Side-chain changes in a minibinder against an HxlR family regulator

The starting design was a 78-residue minibinder that laid two helices against a bacterial transcriptional regulator of the HxlR family. All structures and binding outcomes here were computed, and none was measured.

Target sequence: MTKKDKSAYCPVDYAFQRIGGKYKGRILWYLKDGIMRYGELKRIVEGITPKMLTQTLRELESDELIRRKVYKEVPPRVEYRLSETGKELVPFIDQMRIWGEKQMALD

Starting binder sequence: SKAAFEAAEEDFDARFQALNDKIKALMKAGLTEENIKKIREYERQENELQVAFLPIEEKYLKEEAKKKKKKKGGKKNN

Computed backbone of the complex, before any changes:
Amino acid sequence: MTKKDKSAYCPVDYAFQRIGGKYKGRILWYLKDGIMRYGELKRIVEGITPKMLTQTLRELESDELIRRKVYKEVPPRVEYRLSETGKELVPFIDQMRIWGEKQMALD
Amino acid sequence: SKAAFEAAEEDFDARFQALNDKIKALMKAGLTEENIKKIREYERQENELQVAFLPIEEKYLKEEAKKKKKKKGGKKNN
Repeated sequence: MTKKDKSAYCPVDYAFQRIGGKYKGRILWYLKDGIMRYGELKRIVEGITPKMLTQTLRELESDELIRRKVYKEVPPRVEYRLSETGKELVPFIDQMRIWGEKQMALD
Repeated sequence: SKAAFEAAEEDFDARFQALNDKIKALMKAGLTEENIKKIREYERQENELQVAFLPIEEKYLKEEAKKKKKKKGGKKNN
């Protein structure tokens, strides 16, 4: 494999590969206020199917932007939260929200 | 196997969606003490579904990741 050292490693492209798509930025935004369970995320992210939610959470966890916490009780309970890296994205997503609110007012 | 996972996933999706719909309807109807109590019971059932499904999904995804690593780690395309 020959490494390419030009536009293939654009930091903007890197960022969008991790937070792009319909659901990742929205999930990160909703987790800003604390821990959420799977069903809570399913309800607040309108239109997401359980299949898409599960896949999206797995990808965010793999990119170390969220953490899954399993409580070892009977039955086990599963919760999701932002990682420290994921928390760094919150101000950026907030600016996108502000821009989005302005655009929605023009529609 | 893939077929067994897909069957489990479809069952999980359908049952979870049904519980989610019931919770959303109660939230829309109003958060009376009675409705909050019902919502909490449905949320308990959602948790049980997720807990039962997660090991099935984890096993399947680990098996798929192993197949993907074998393709990348040792294969030439013909």

Along binder helix 1, Glu9, Phe12 and Asp13 sat around the target's Pro50 and Lys51, while Phe16 and Gln17 reached its Lys42. Both helices met target Arg43, with Asn20, Ile23 and Lys24 lying against it and Glu43 and Glu46 forming salt bridges. Helix 2 continued past the target's Tyr38 and Val78 to its Thr54 and Arg58. Each mutant was compared with the template, meaning the best design up to that point. Mutations always refer to the binder.

1. Glu46His replaced a helix 2 glutamate that formed a salt bridge with target Arg43. Predicted affinity fell sharply. The mutant could not be placed on the target with confidence, so its contacts were unknown. A mostly neutral histidine was probably a poor substitute for a carboxylate beside the positively charged arginine.

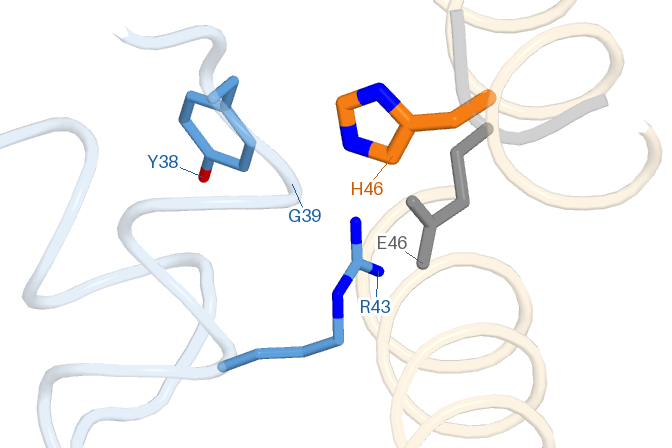
Glu46His is overlaid on the earlier design's pose, with the old side chain in gray, the new one in orange and target Tyr38, Gly39 and Arg43 in blue. In every panel, a dashed line is a polar contact in that particular model; the description keeps to bonds found in a majority of the models.

2. Glu46Asp shortened the same partner of target Arg43 by one methylene while keeping its charge. The calculation strongly disfavored it, and no reliable binding mode emerged. Negative charge alone was evidently insufficient, which suggested that the salt bridge also depended on the reach of glutamate.

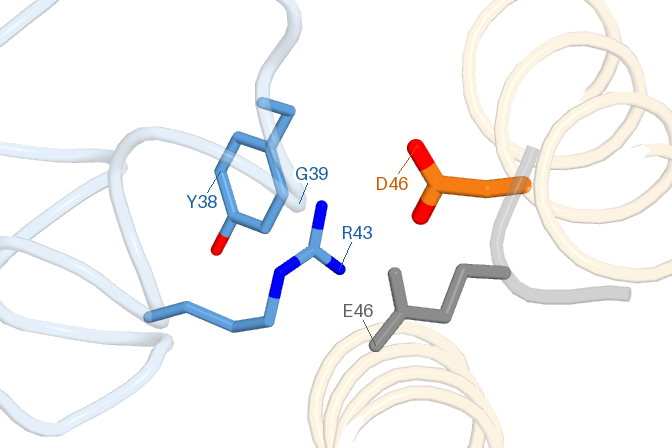
Glu46Asp is shown with target Tyr38, Gly39 and Arg43.

3. Glu57Arg reversed the charge of a helix 2 residue that lay against target Thr54 and paired with target Arg58. The mutant ranked far lower, and its position on the target was uncertain. The likely cause was that an attraction to Arg58 had become a repulsion.

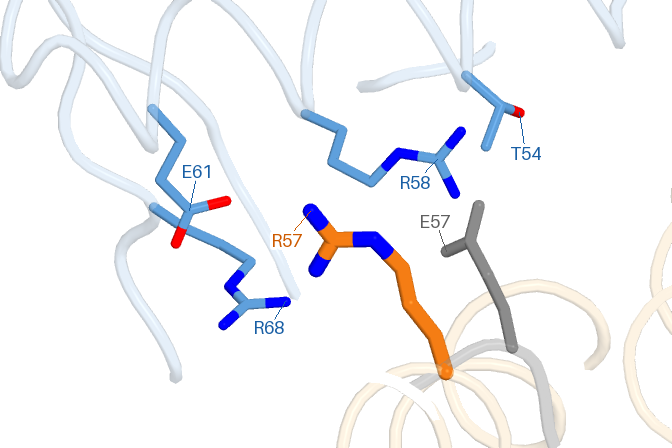
Glu57Arg is shown among target Thr54, Arg58, Glu61 and Arg68.

4. Lys24Trp put a large aromatic ring on helix 1, where lysine had rested against target Arg43. It was predicted to be tolerated, with no clear gain, and was not kept. Tryptophan still touched Arg43. Binder Leu54 and Glu57 picked up contacts with target Arg68, while Glu9 lost target Lys51 and Asn20 lost Arg43, so the gains and losses may have cancelled.

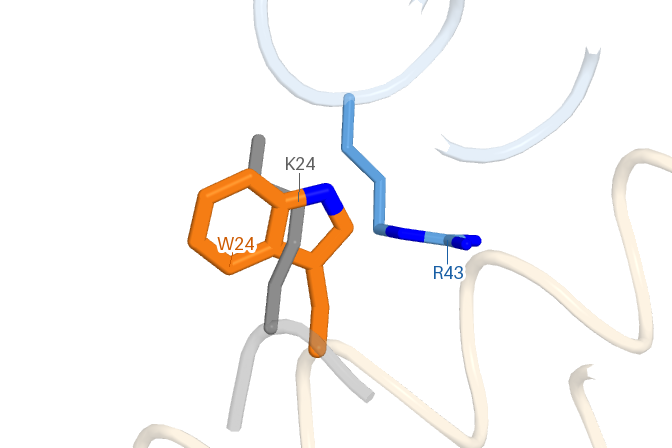
Lys24Trp appears beside target Arg43.

5. Gln50Val changed a helix 2 residue that touched target Tyr38 and Val78 and hydrogen-bonded to target Tyr80. Predicted affinity rose, and this mutant became the template. Valine gave up the hydrogen bond but stayed against Tyr38 and Val78, while binder Glu48, Val51 and Leu54 gained contacts with target Pro76, Arg77 and Arg68, respectively. A compact nonpolar side chain probably suited this hydrophobic patch and let the surrounding helix settle against the target.

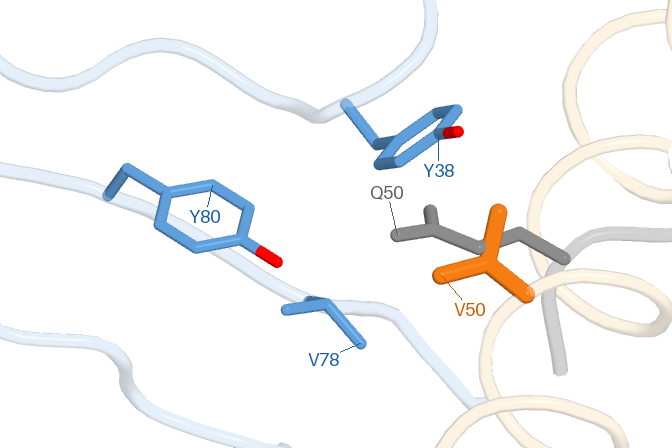
Gln50Val is shown with target Tyr38, Val78 and Tyr80.

6. Lys24Met exchanged the lysine beside target Arg43 for an uncharged, flexible chain of similar length. The calculation favored it, and it joined Val50 in the template. Methionine kept the Arg43 contact, although binder Gln17 lost its hydrogen bond to target Lys42. Removing a positive charge near arginine may have helped, but tryptophan had done that without benefit, so shape probably mattered too.

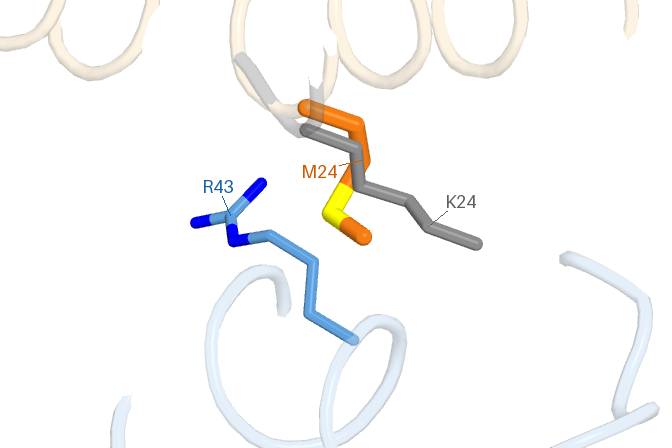
Lys24Met is drawn next to target Arg43.

7. Asp13Ser removed a helix 1 carboxylate that lay against target Pro50 and Lys51. Predicted affinity was essentially unchanged, and the template kept aspartate. Serine touched only Pro50. Elsewhere, binder Phe16 gained contacts with target Gly39 and Pro50, Gln17 recovered its bond to target Lys42, and Val51 left target Val70. These shifts appeared to balance out.

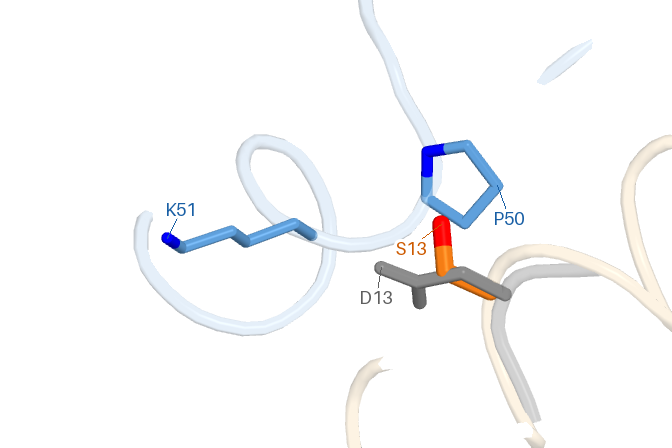
Asp13Ser is shown with target Pro50 and Lys51.

8. Glu58Ser altered a helix 2 residue that only grazed target Arg58. The mutant ranked lower. Serine made similarly marginal contact, so the contacts did not explain the drop. Possible causes included serine's weaker preference for helices and the loss of negative charge near a basic surface.

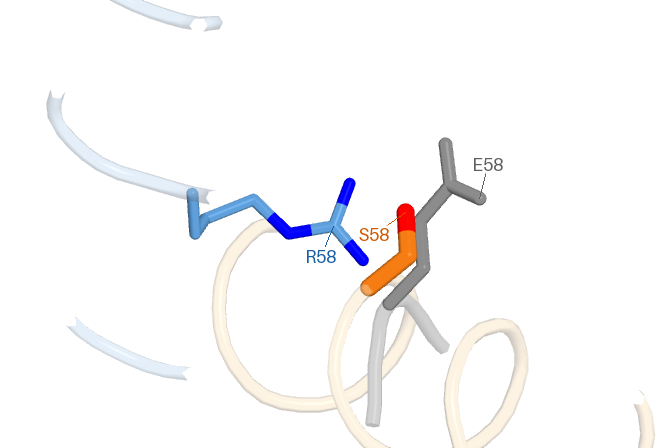
Glu58Ser appears with target Arg58.

9. Phe16Ala cut a helix 1 side chain that leaned on target Tyr38 and Lys42 down to a methyl group. It was predicted to be advantageous and was carried into the template. Alanine touched target Pro50, and binder Phe12 moved from Tyr38 to target Pro50 and Thr54. Binder Asp13 traded its Pro50 contact for a hydrogen bond to the backbone of target Lys51, while Val51 lost target Arg77. The bulky ring, despite its own contacts, may have kept helix 1 from sitting more comfortably.

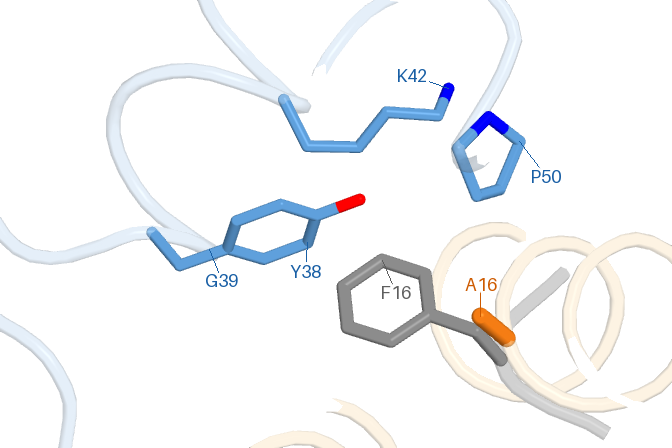
Phe16Ala is shown among target Tyr38, Gly39, Lys42 and Pro50.

10. Val50Ala trimmed the side chain lying against target Tyr38 and Val78. Predicted affinity fell. Alanine reached only Val78, binder Phe12 shifted from target Pro50 and Thr54 back to Tyr38, and Glu9 lost target Lys51. New contacts from binder Asp13 and Glu46 apparently did not compensate. Alanine was probably too small to fill the patch.

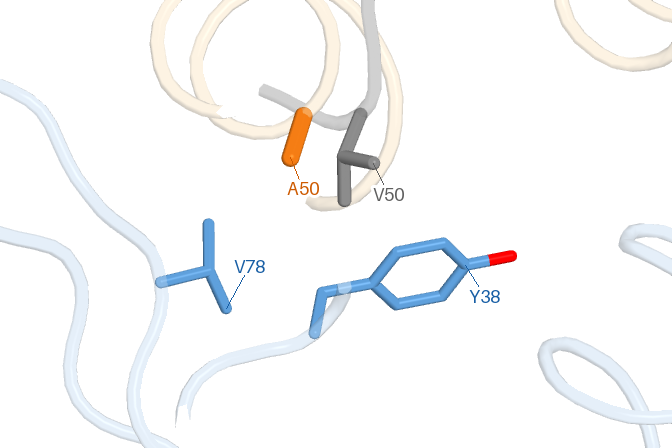
Val50Ala is drawn with target Tyr38 and Val78.

11. Glu58Asp shortened an acidic residue that had no consistent target contact in this template. The mutant ranked about level and was not adopted. Aspartate formed salt bridges with target Arg58 and Arg68, and binder Val51 regained target Arg77. Exposed salt bridges often add little, which may have been the case here. Taken with the serine result, this suggested that charge mattered more than a specific pairing.

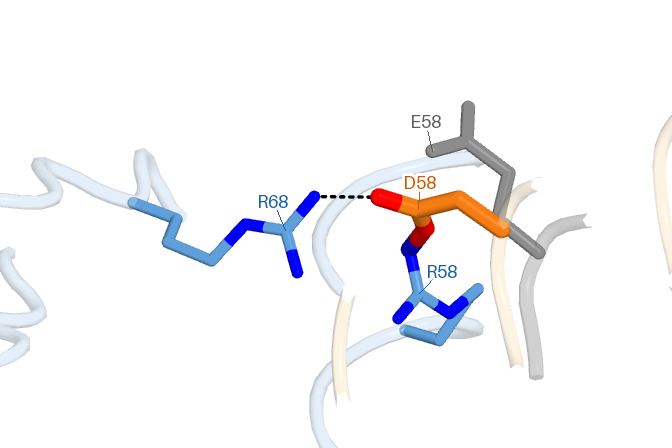
Glu58Asp is shown with target Arg58 and Arg68.

12. Met24Tyr placed a phenol ring where methionine lay along target Arg43. The calculation disfavored it. Tyrosine made no lasting contact with the target, although a backbone hydrogen bond appeared between binder Leu54 and target Arg58. The rigid ring seemed unable to follow the arginine as methionine did, whereas the larger tryptophan had at least reached it in an earlier template.

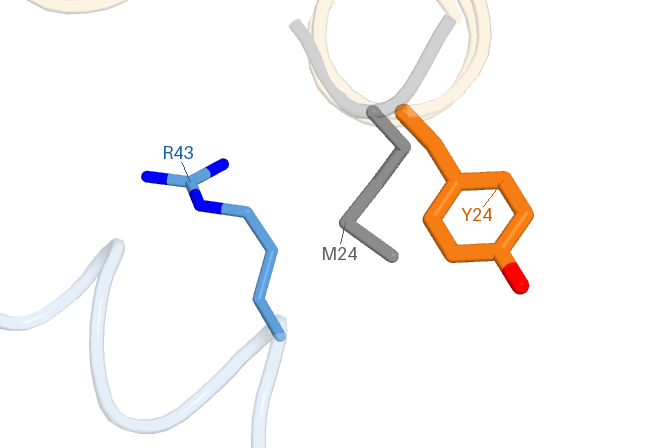
Met24Tyr appears with target Arg43.

13. Asn20Arg introduced a long, positive side chain where a helix 1 asparagine touched target Lys42 and hydrogen-bonded to target Arg43. It was predicted to be severely damaging, and the modelled complex was too uncertain to read contacts from. Charge repulsion and crowding beside these basic residues were both plausible causes.

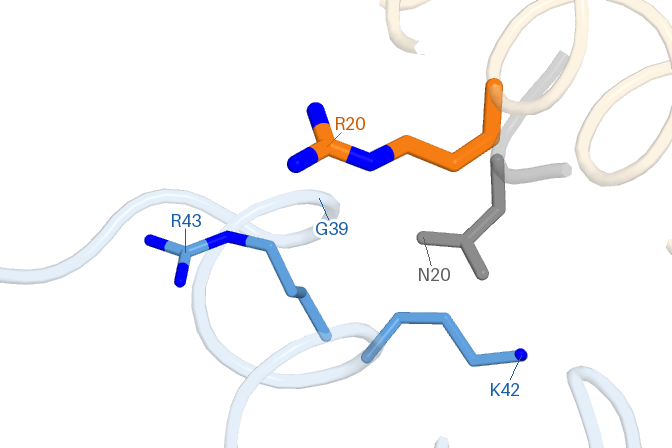
Asn20Arg is shown with target Gly39, Lys42 and Arg43.

14. Ile23Leu moved the branch point of a helix 1 side chain that rested on target Arg43. Predicted affinity held steady, and isoleucine stayed. Leucine only brushed Arg43, and binder Glu43 lost its salt bridge to that residue, while Leu54 gained a backbone hydrogen bond with target Arg58. Those Arg43 contacts were apparently either dispensable or offset by the new bond.

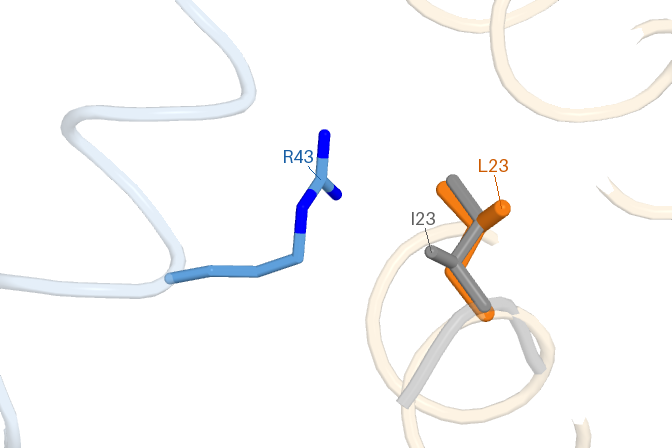
Ile23Leu is drawn beside target Arg43.

15. Met27Trp enlarged another helix 1 residue that touched target Arg43 in the template. The calculation neither favored nor disfavored it, so methionine remained. Tryptophan had no stable target contact, and the backbone bond between binder Leu54 and target Arg58 appeared again. Position 27 probably contributed little from the rim of the interface.

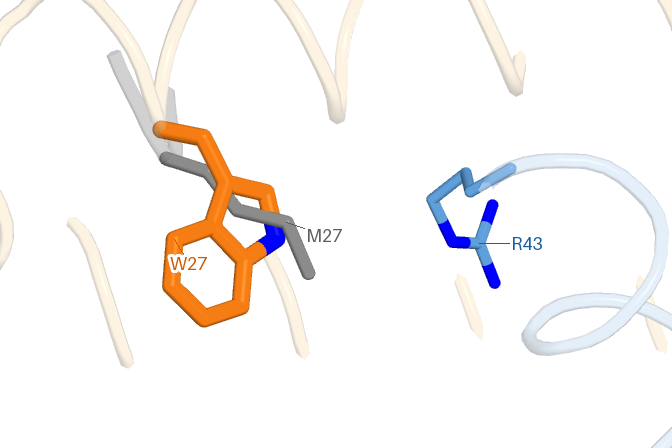
Met27Trp is shown with target Arg43.

16. Gln17Trp replaced a helix 1 amide that hydrogen-bonded to target Lys42 and touched target Pro50. Predicted affinity fell steeply. Tryptophan spread across target Lys42, Ile48, Thr49 and Pro50 but made no hydrogen bond. Since Lys24Met had ranked higher despite losing that bond, a poor fit of the bulky ring against this loop was probably part of the cost.

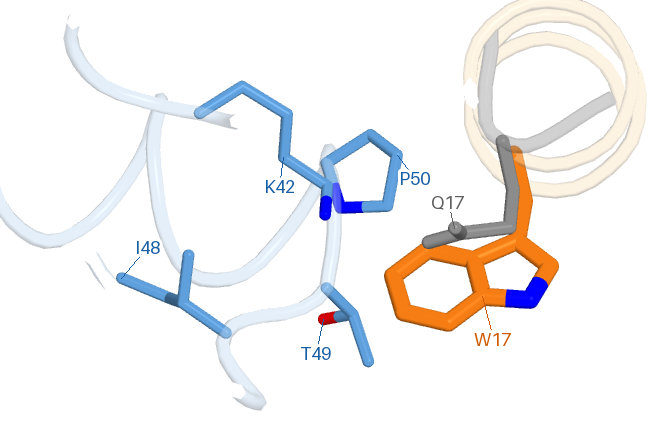
Gln17Trp appears among target Lys42, Ile48, Thr49 and Pro50.

17. Asn20Gln added a methylene to the residue that touched target Lys42 and hydrogen-bonded to target Arg43. This mutant ranked lower than the template. Glutamine stayed against Lys42 but lost the bond to Arg43. Together with the arginine result, this suggested that the site suited a short polar side chain.

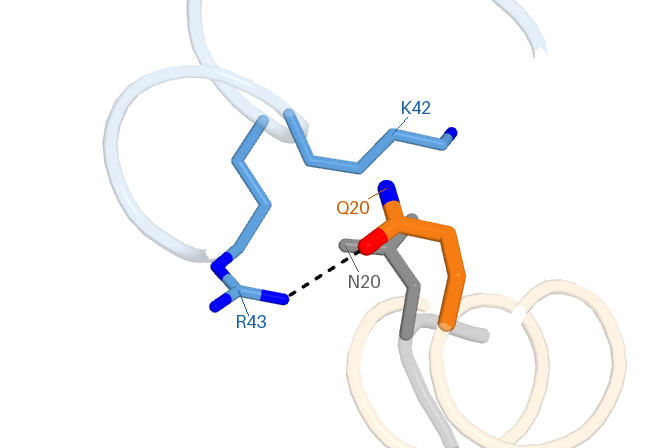
Asn20Gln is shown with target Lys42 and Arg43.

18. Leu61Tyr put an aromatic residue on helix 2 where leucine leaned on target Arg58. It was predicted to be tolerated but offered no advantage, and leucine was retained. Tyrosine made the same contact, so either side chain seemed to give the arginine an adequate surface.

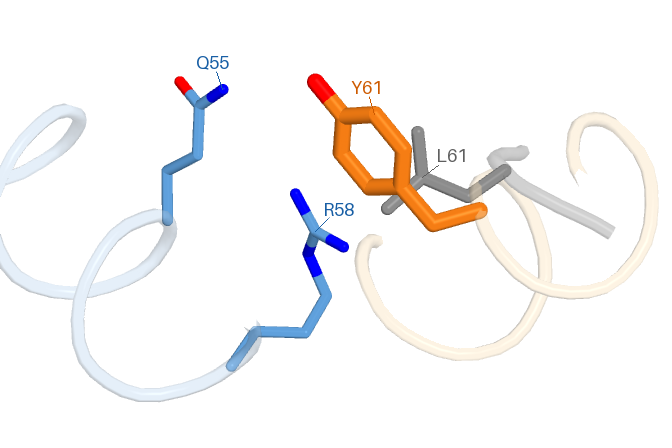
Leu61Tyr is drawn with target Gln55 and Arg58.

19. Val50Gln restored the original glutamine where valine touched target Tyr38 and Val78. The calculation strongly disfavored the reversion. Glutamine kept those contacts and regained the hydrogen bond to target Tyr80, but binder Phe12 left target Pro50 and Thr54 for Tyr38, and Gln17 lost its bond to target Lys42. Phe12 had moved the same way with Val50Ala, suggesting that valine on helix 2 also supported the placement of helix 1.

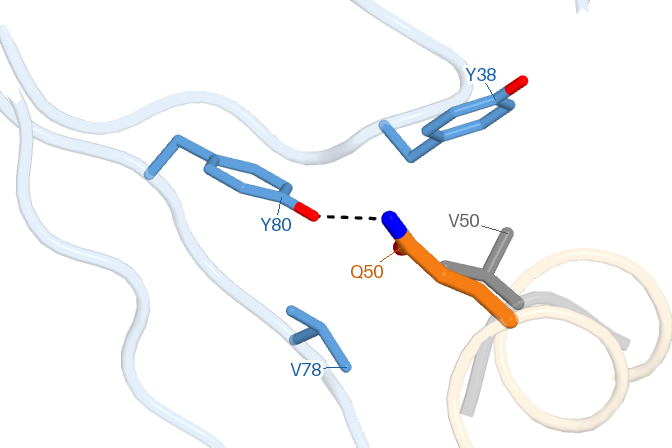
Val50Gln is shown with target Tyr38, Val78 and Tyr80.

The best design overall was Phe16Ala + Lys24Met + Gln50Val. It ranked far higher than the starting design, and its interface was predicted with confidence.

Final binder sequence: SKAAFEAAEEDFDARAQALNDKIMALMKAGLTEENIKKIREYERQENELVVAFLPIEEKYLKEEAKKKKKKKGGKKNN

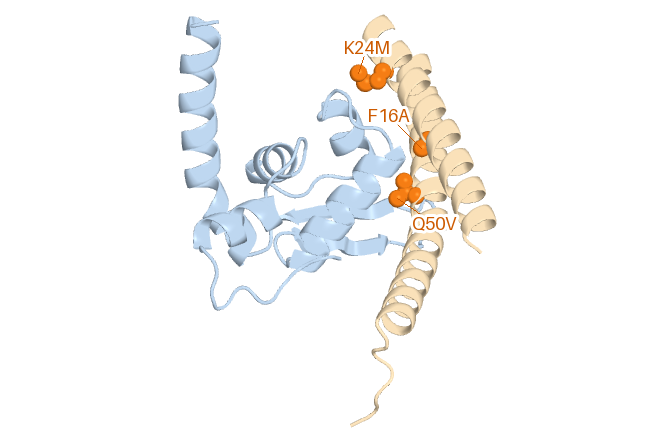
The final complex is shown with the target in pale blue, the binder in pale orange and the side chains of Phe16Ala + Lys24Met + Gln50Val as orange spheres.

Against this basic target surface, the predictions favored a binder with well-placed acidic and polar residues: Glu46 for target Arg43, Glu57 for target Arg58 and Thr54, and the amides of Gln17 and Asn20 for target Lys42 and Arg43. Length appeared to matter at binder positions 20 and 46, whereas either acid served at 58. The preferred nonpolar residues were modest in size, with valine at 50 against target Tyr38 and Val78, alanine at 16 beside target Pro50, and flexible methionine at 24 along target Arg43. Binder positions 13, 23, 27 and 61 each tolerated the substitution tried.

The predictions argued against arginine at binder positions 20 and 57, histidine or aspartate at 46, serine at 58, glutamine or alanine at 50, tyrosine at 24, and large rings at 16 and 17. Overall they favored side chains matched to the site in size and charge, and an extra hydrogen bond or a broader contact did not by itself raise predicted affinity.